# Mutating a nanobody against a Eubacteriales phage protein

The target is a phage protein from Eubacteriales: MTIYVLHGYADGLIDPIANTDYEKVYEAMKTAYENALDGVTQEDSDREYSFLEGWSATAVVHGEWKEWQIARLEV

The starting nanobody, numbered sequentially along its chain: DVQLVESGGGLVHPGGSLRLSCAASGRTSSINQMGWFRQAPGKDREFVAAIRFENDKTYYADSVQGRFTISRDNDKNSVYLQMNSLKPEDTAVYYCAATDYRYENGVYIPGPYWGRGTQVTVSS

Predicted complex (target, then binder):
């Protein structure tokens, strides 16, 4: 059985989110990424190294790295 | 853990050049990106440059594009920042940083990791 686990570091270790449905885990990652950047205002350099990909997201916010990753596990 | 040590900072005149180095040691095999940030007195830390290890793709803040070049040396787990055409506004403490996105055996390895910083001063 394949499960997908969202994990990462955003103001501390995040609580993992696990599901057998990749799309649900991806949507959780996308939501977290978008929420982290919602308050980013004038610093173009922060947004210049912030991006969402299929298996990971990186957000630079006020000079801090936030990182989300989706692991694929066979259980 | 990963430890990062910066070097190569110093005092330089406007228009000059410096090359910063960052050496990574410890559990370095799963580092997936490294970069440079800087913090000037009284300002927030800001992104400068990064390199992604999977494809060696490089990224730069607009303020340094065309003047700074990030590169890495796989053999030594080191990244470099070549800084050309330096301006007084480039004066800052420069921090090396790295991320490690490993999820092995149910264990998440925390990142990001930060160096102690190296001072760069651009002054007449």
């Amino acid at each position: 059985m394949t499960i997908y686990v969202l994990h990462g570091y955003a103001d501390g270790l995040i609580d993992p989110i696990a599901n057998t449905d990749y799309e649900k885990v991806y949507e959780a990652m996308k939501t977290a990424y978008e929420n982290a950047l919602d308050g980013v205002t004038q610093e173009d350099s922060d947004r210049e190294y912030s991006f969402l990909e299929g298996w990971s997201a990186t957000a630079v916010v006020h000079g801090e790295w936030k990182e989300w990753q989706i692991a694929r596990l066979e259980v | 853990d990963v430890q990062l040590v910066e070097s190569g900072g110093g005092l330089v005149h406007p228009g000059g050049s410096l090359r910063l180095s960052c050496a990574a040691s410890g559990r370095t095999s799963s580092i997936n990106q490294m970069g440079w940030f800087r913090q000037a007195p009284g300002k927030d830390r800001e992104f400068v440059a990064a390199i992604r290890f999977e494809n060696d793709k490089t990224y730069y803040a607009d303020s340094v594009q065309g003047r700074f070049t990030i590169s890495r040396d796989n053999d030594k787990n080191s990244v470099y920042l070549q800084m050309n055409s330096l301006k007084p506004e480039d004066t800052a403490v420069y921090y090396c940083a790295a991320t490690d996105y490993r999820y092995e055996n149910g264990v998440y390895i925390p990142g990001p990791y930060w160096g102690r910083g190296t001072q760069v001063t651009v002054s007449s």

All structures here are computed, and each effect comes from comparing predicted interfaces rather than from a measurement.

## CDR3 and the aromatic face

Step 1 makes two CDR3 mutations, V107N and P112V. Val107 has no consistent contact, while Pro112 rests on target Tyr9 and Trp65. With this pair, predicted affinity rises, and the variant becomes the working design.

Val112 keeps both aromatic partners, and Asn107 grazes target His7. Binder Pro110 settles on target His7 and Gly8 and binder Thr99 reaches target Glu67, while binder Tyr103 leaves target His7 and Ala71. The loop seems to reseat itself, though neither mutation can be credited alone.

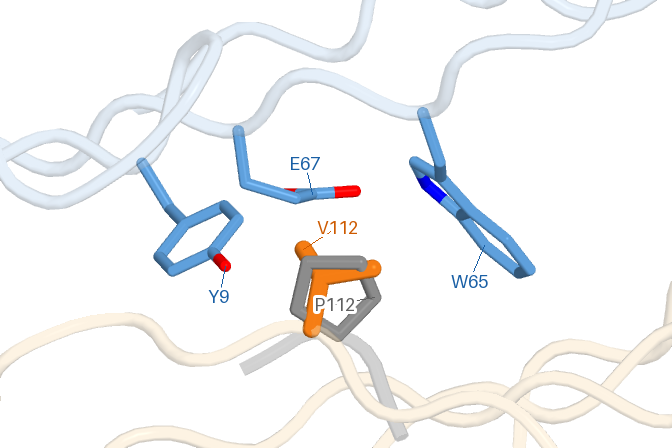
P112V near target Tyr9, Trp65 and Glu67, with the old side chain gray, the new one orange and target residues blue. Here and below, any dashes link polar atoms that lie close in one sampled model; the text follows the consensus of the predictions, so the two can differ.

Step 2 combines A50F in CDR2 with Y101F in CDR3. Ala50 lies against target Tyr49, and Tyr101 against target Gln69. Should the binder carry both, its affinity is predicted to fall sharply. No reliable complex emerges. A phenyl ring may not fit where a methyl group sat, but the missing Tyr101 hydroxyl could also matter.

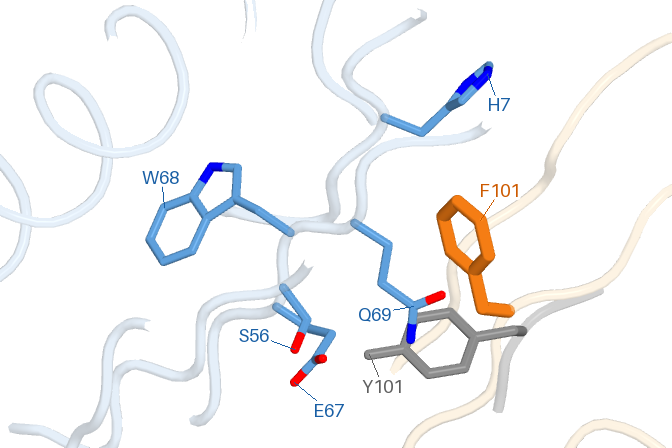
Y101F with target His7, Glu67, Trp68 and Gln69.

## Around target Tyr49 and Phe51

Step 3 is Y59L, replacing a CDR2 tyrosine that lies against target Tyr49 and Phe51. Y59L is predicted to be strongly unfavorable for binding. Leucine keeps Tyr49 but loses Phe51, and hydrogen bonds disappear between binder Arg52 and target Tyr49 and between the binder Asp62 backbone and target Glu48. A shorter aliphatic side chain probably cannot span both target rings.

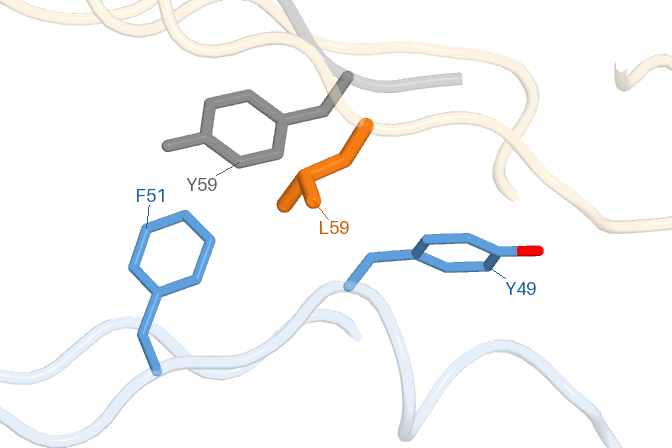
Y59L beside target Tyr49 and Phe51.

Step 4 tries Q33R in CDR1. Gln33 hydrogen-bonds to target Tyr49 and Glu67 and leans on Tyr49 and Trp65. With Q33R, modelled affinity falls. Arginine keeps the aromatic packing, forms a salt bridge with Glu67 and hydrogen-bonds to target Thr58, but neither it nor binder Arg52 now hydrogen-bonds to Tyr49. The bulky guanidinium group may disturb this pocket more than its salt bridge repays.

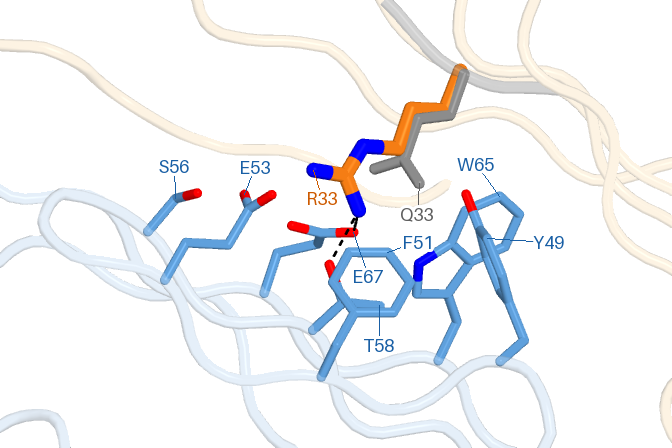
Q33R among target Tyr49, Thr58, Trp65 and Glu67.

Step 5 pairs R52K in CDR2 with P110R in CDR3. Arg52 has a hydrogen bond to target Tyr49 and a salt bridge to Glu53, and Pro110 sits on target His7 and Gly8. Should both go in, affinity is expected to drop steeply. The complex can no longer be placed with confidence. Lysine keeps the charge with less reach, and arginine replaces a compact, rigid ring, so either could be responsible.

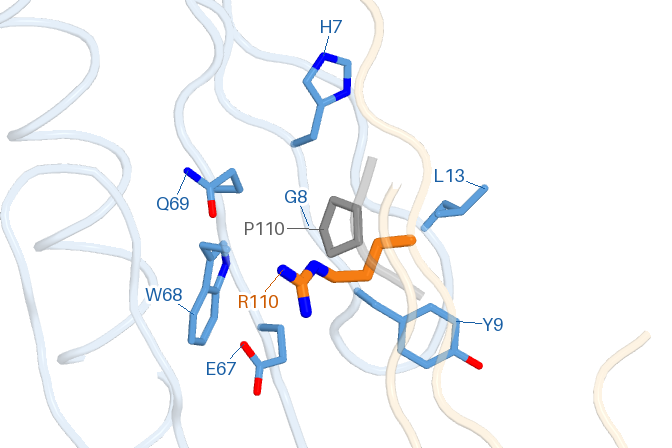
P110R near target His7, Gly8, Tyr9 and Trp68.

Step 6 tries Y59I, again replacing the tyrosine that spans target Tyr49 and Phe51. Y59I is unfavorable for predicted binding, though less so than Y59L. Isoleucine touches target Glu48 and Tyr49 but misses Phe51, and binder Arg52 again loses its hydrogen bond to Tyr49. The binder Asp62 backbone bond survives, which may soften the loss. Both substitutions suggest that hydrophobicity alone cannot replace the ring.

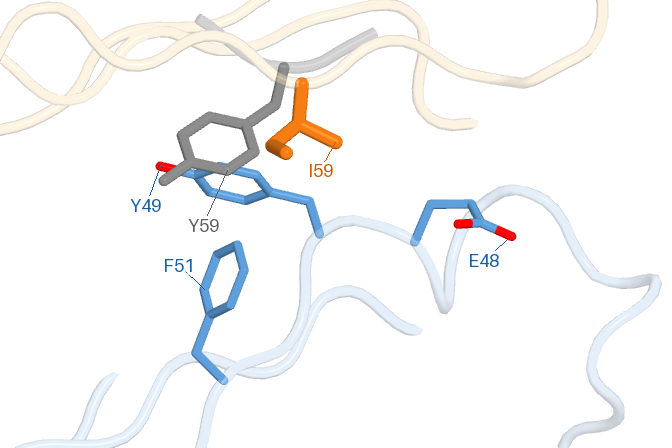
Y59I with target Glu48, Tyr49 and Phe51.

## Along the strand carrying Trp65 and Glu67

Step 7 puts two methionines into CDR3, Y101M and V112M. Tyr101 contacts target Gln69, and Val112 contacts target Tyr9 and Trp65. With these mutations, computed affinity falls a long way. There is no trustworthy structure to inspect, but flexible chains may hold the loop less well than a ring and a compact branched residue.

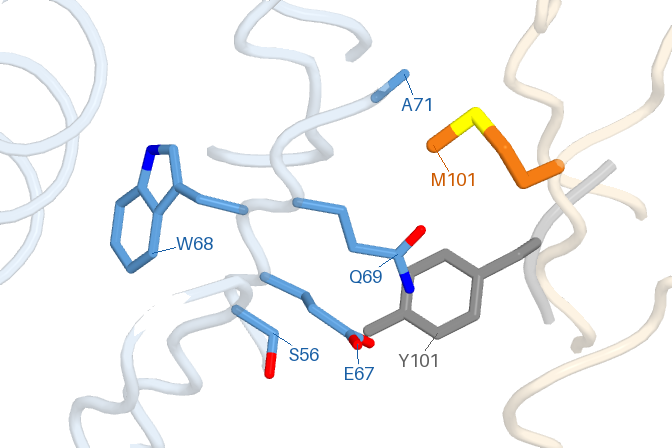
Y101M near target Glu67, Trp68, Gln69 and Ala71.

Step 8 makes T99S and D100A in CDR3. Thr99 touches target Trp65 and Glu67, while Asp100 has no lasting contact. Should the binder carry this pair, its affinity is predicted to rise, so it joins the working design.

Ser99 keeps both partners, and Ala100 stays off the target. Binder Asn107 gains target Leu73, and binder Arg52 trades its hydrogen bond to target Tyr49 for packing, so that bond is evidently dispensable. Removing a negative charge may help against this acidic target, or the smaller residues may let the loop settle. The contacts do not decide it.

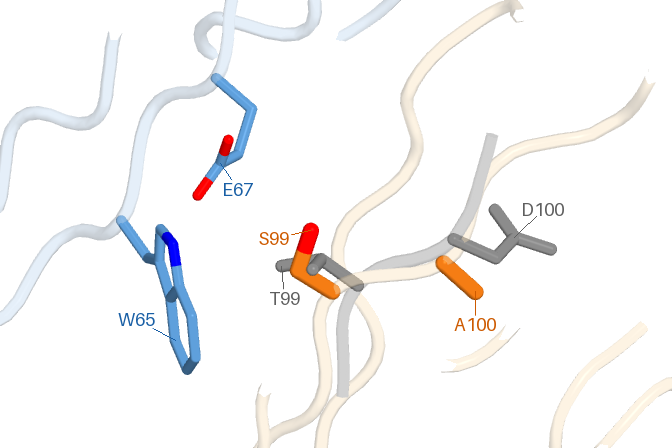
T99S and D100A with target Trp65 and Glu67.

Step 9 is Q33K, replacing the glutamine that bonds to target Tyr49 and Glu67 and rests on Tyr49 and Trp65. Q33K is predicted to be neutral for binding, and the working design keeps Gln33. Lysine forms a salt bridge with Glu67 and lies along target Tyr49, Phe51 and Trp65. Binder Arg52 picks up Phe51 as binder Tyr59 releases it. The gains and losses seem to cancel, which suggests that arginine's problem in step 4 is shape rather than charge.

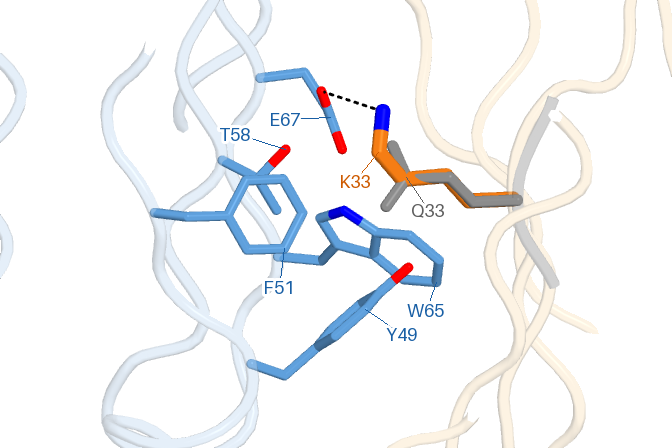
Q33K among target Tyr49, Phe51, Trp65 and Glu67.

Step 10 combines A50Y and S99Y. Ala50 faces target Tyr49, and Ser99 faces target Trp65 and Glu67. With the two tyrosines, predicted affinity falls heavily, and no dependable binding mode appears. Both original residues are small and already touch the target, so crowding is plausible at either site.

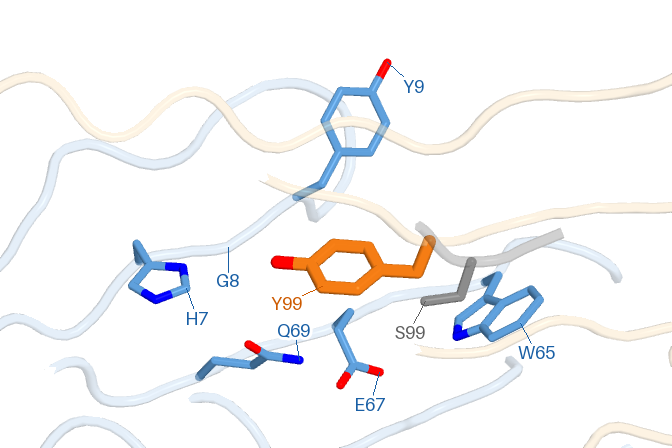
S99Y near target Tyr9, Trp65, Glu67 and Gln69.

Step 11 tries A50Q with S99Y, replacing the same small residues against target Tyr49, Trp65 and Glu67. Should the binder carry these, its affinity is expected to fall far. The placement is again uncertain. A slimmer, polar residue at binder position 50 brings no rescue, although Tyr99 alone could account for both results.

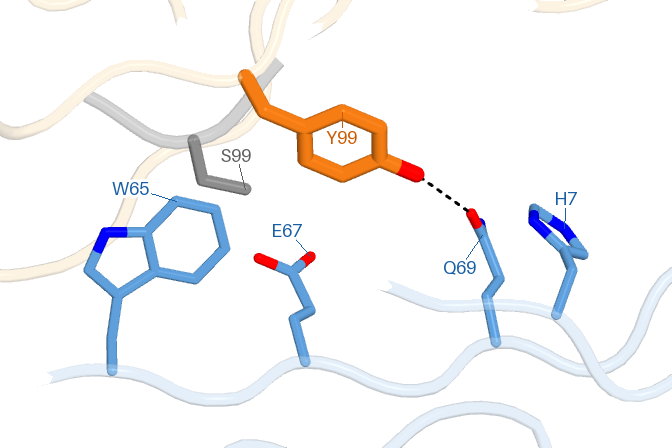
S99Y with target His7, Trp65, Glu67 and Gln69.

## Polar contacts in the three loops

Step 12 combines Q33D with the reversion N107V. Gln33 bonds to target Tyr49 and Glu67, and Asn107 by now hydrogen-bonds to target His7 and nestles against His7, Ala71 and Leu73. The pair is very unfavorable for modelled binding.

Asp33 keeps only target Trp65 and puts a negative charge near Glu67, while Val107 merely brushes His7 and Leu73. Binder Arg52 also leaves Tyr49, and the binder Asp62 backbone loses its bond to target Glu48. Charge repulsion and lost hydrogen bonds probably both contribute.

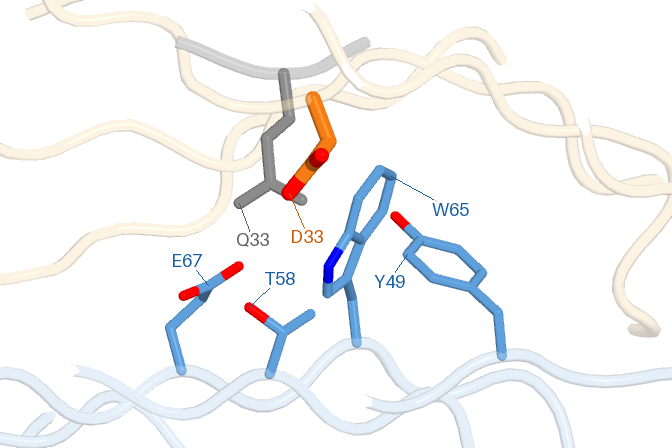
Q33D beside target Tyr49, Thr58, Trp65 and Glu67.

Step 13 makes R52I and Y101S. Arg52 rests on target Tyr49 and pairs with Glu53, while Tyr101 both packs against and hydrogen-bonds to target Gln69. With these two, predicted affinity drops markedly.

Ile52 has no salt bridge and hardly reaches Tyr49. Ser101 keeps a hydrogen bond to Gln69 but loses the packing. The loosening spreads: binder Gln33 stops packing against target Tyr49, binder Ile109 leaves target His7, and the binder Asp62 backbone bond goes. The lost charge pair and the lost ring are both plausible causes.

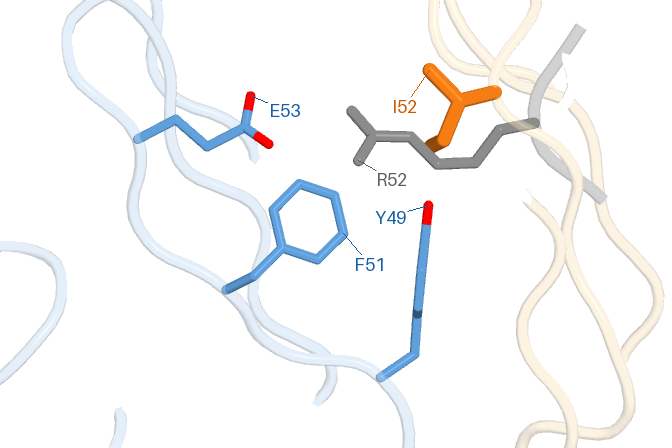
R52I near target Tyr49, Phe51 and Glu53.

## Facing target Trp65

Step 14 pairs G35W in CDR1 with A97S in CDR3. Gly35 only skims target Trp65, and Ala97 sits against it. Should the binder take both, its affinity is predicted to fall greatly. No convincing complex forms. An indole may fill the space that the target's tryptophan needs, though the added serine hydroxyl is not tested separately.

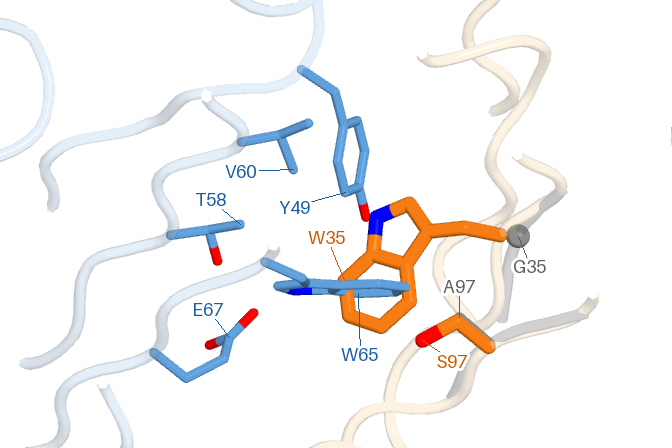
G35W and A97S laid onto the earlier design's pose, with target Tyr49, Val60 and Trp65.

Step 15 tries Q33M and A97W. Both old residues touch target Trp65, and Gln33 also bonds to target Tyr49 and Glu67. The combination is predicted to be highly unfavorable for binding, and it yields no reliable arrangement. Methionine cannot reproduce the amide's hydrogen bonds, and binder Trp97 may collide with target Trp65.

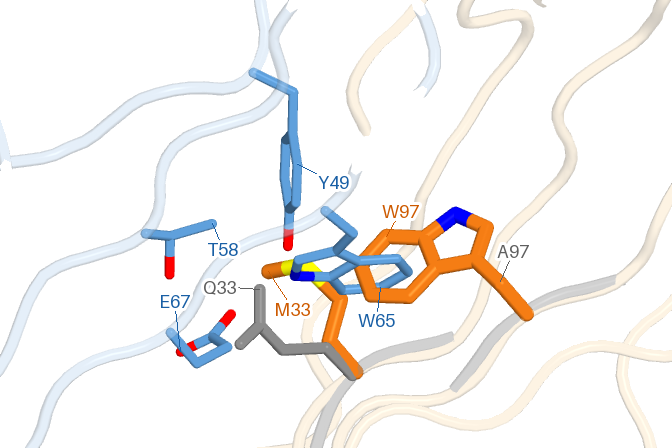
Q33M and A97W laid onto the earlier design's pose, with target Tyr49, Trp65 and Glu67.

## CDR3 near target His7 and Tyr9

Step 16 makes N105S and I109V. Asn105 lightly touches target Leu73, and Ile109 lies on target His7. With this pair, computed affinity stays about where it was, and the working design is unchanged. Val109 keeps His7, while Ser105 has no steady partner. Binder Glu104 gains target Leu13 as binder Asn107 loses Leu73. This stretch appears to tolerate modest trimming.

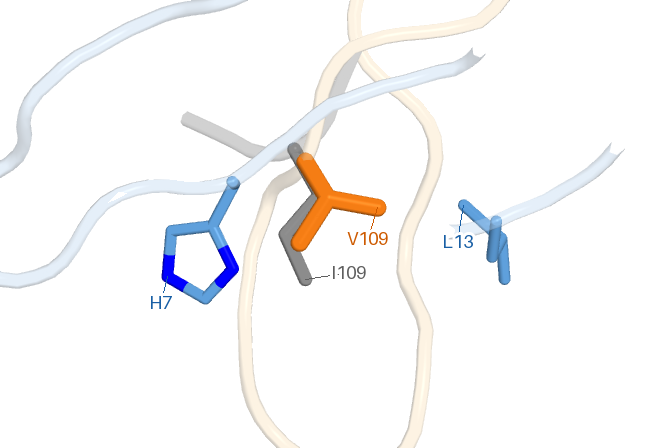
I109V with target His7 and Leu13.

Step 17 is G111I, at a CDR3 glycine that scarcely reaches target Tyr9. Should the binder carry G111I, its affinity is predicted to rise, and the mutation is kept. Isoleucine packs against Tyr9, and neighboring binder Pro110 gains target Trp68. The side chain probably covers exposed aromatic surface, and it may also stiffen the loop.

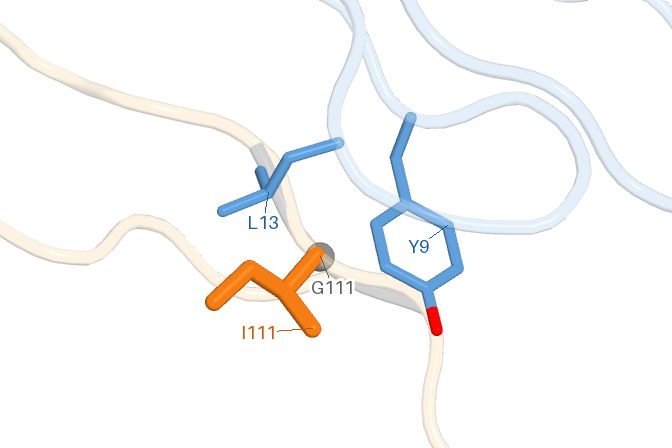
G111I beside target Tyr9 and Leu13.

## What this target wants from a binder

The best design carries T99S, D100A, V107N, G111I and P112V, all in CDR3. It is predicted to bind far better than the starting nanobody, with a confidently modelled interface.

Its sequence is: DVQLVESGGGLVHPGGSLRLSCAASGRTSSINQMGWFRQAPGKDREFVAAIRFENDKTYYADSVQGRFTISRDNDKNSVYLQMNSLKPEDTAVYYCAASAYRYENGNYIPIVYWGRGTQVTVSS

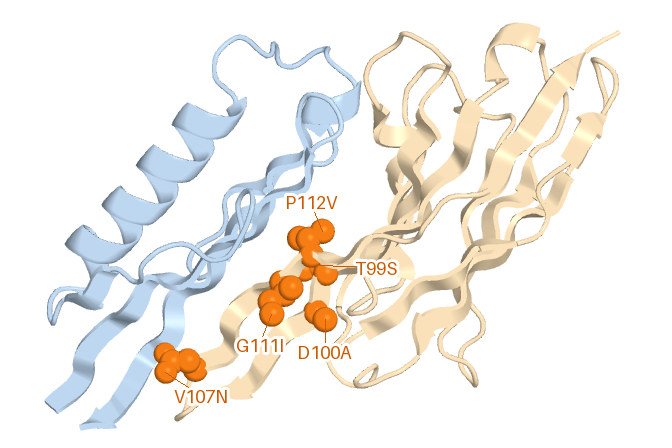
The whole final complex, with the target pale blue, the binder pale orange and side chains that differ from the start as orange spheres.

The predictions favor a binder that fits closely around the target's aromatic residues. At target Tyr49 and Phe51, they favor tyrosine at binder position 59 over leucine or isoleucine. Binder position 33 suits glutamine or lysine, either of which can engage target Glu67 while lying against Tyr49 and Trp65. Binder Arg52 supplies a positive partner for target Glu53. Framework residues Phe37, Arg45 and Phe47, never varied here, cover the patch around target Val60 and Gly63.

In CDR3, the favored design has Tyr101 against target Gln69, Asn107 bonding to target His7, and Pro110 lying across the target's strands. Branched hydrophobic residues at binder positions 111 and 112 cover target Tyr9, with Val112 also reaching Trp65.

The predictions argue against bulk at binder positions 35, 50, 97 and 99, against arginine or an acid at 33, and against replacing Arg52 or Tyr101. Apart from arginine at 33, these warnings come from paired mutations, so the blame for any one position is uncertain. The one isolated gain in predicted affinity comes from adding a hydrophobic side chain beside target Tyr9, where there appears to be room for it.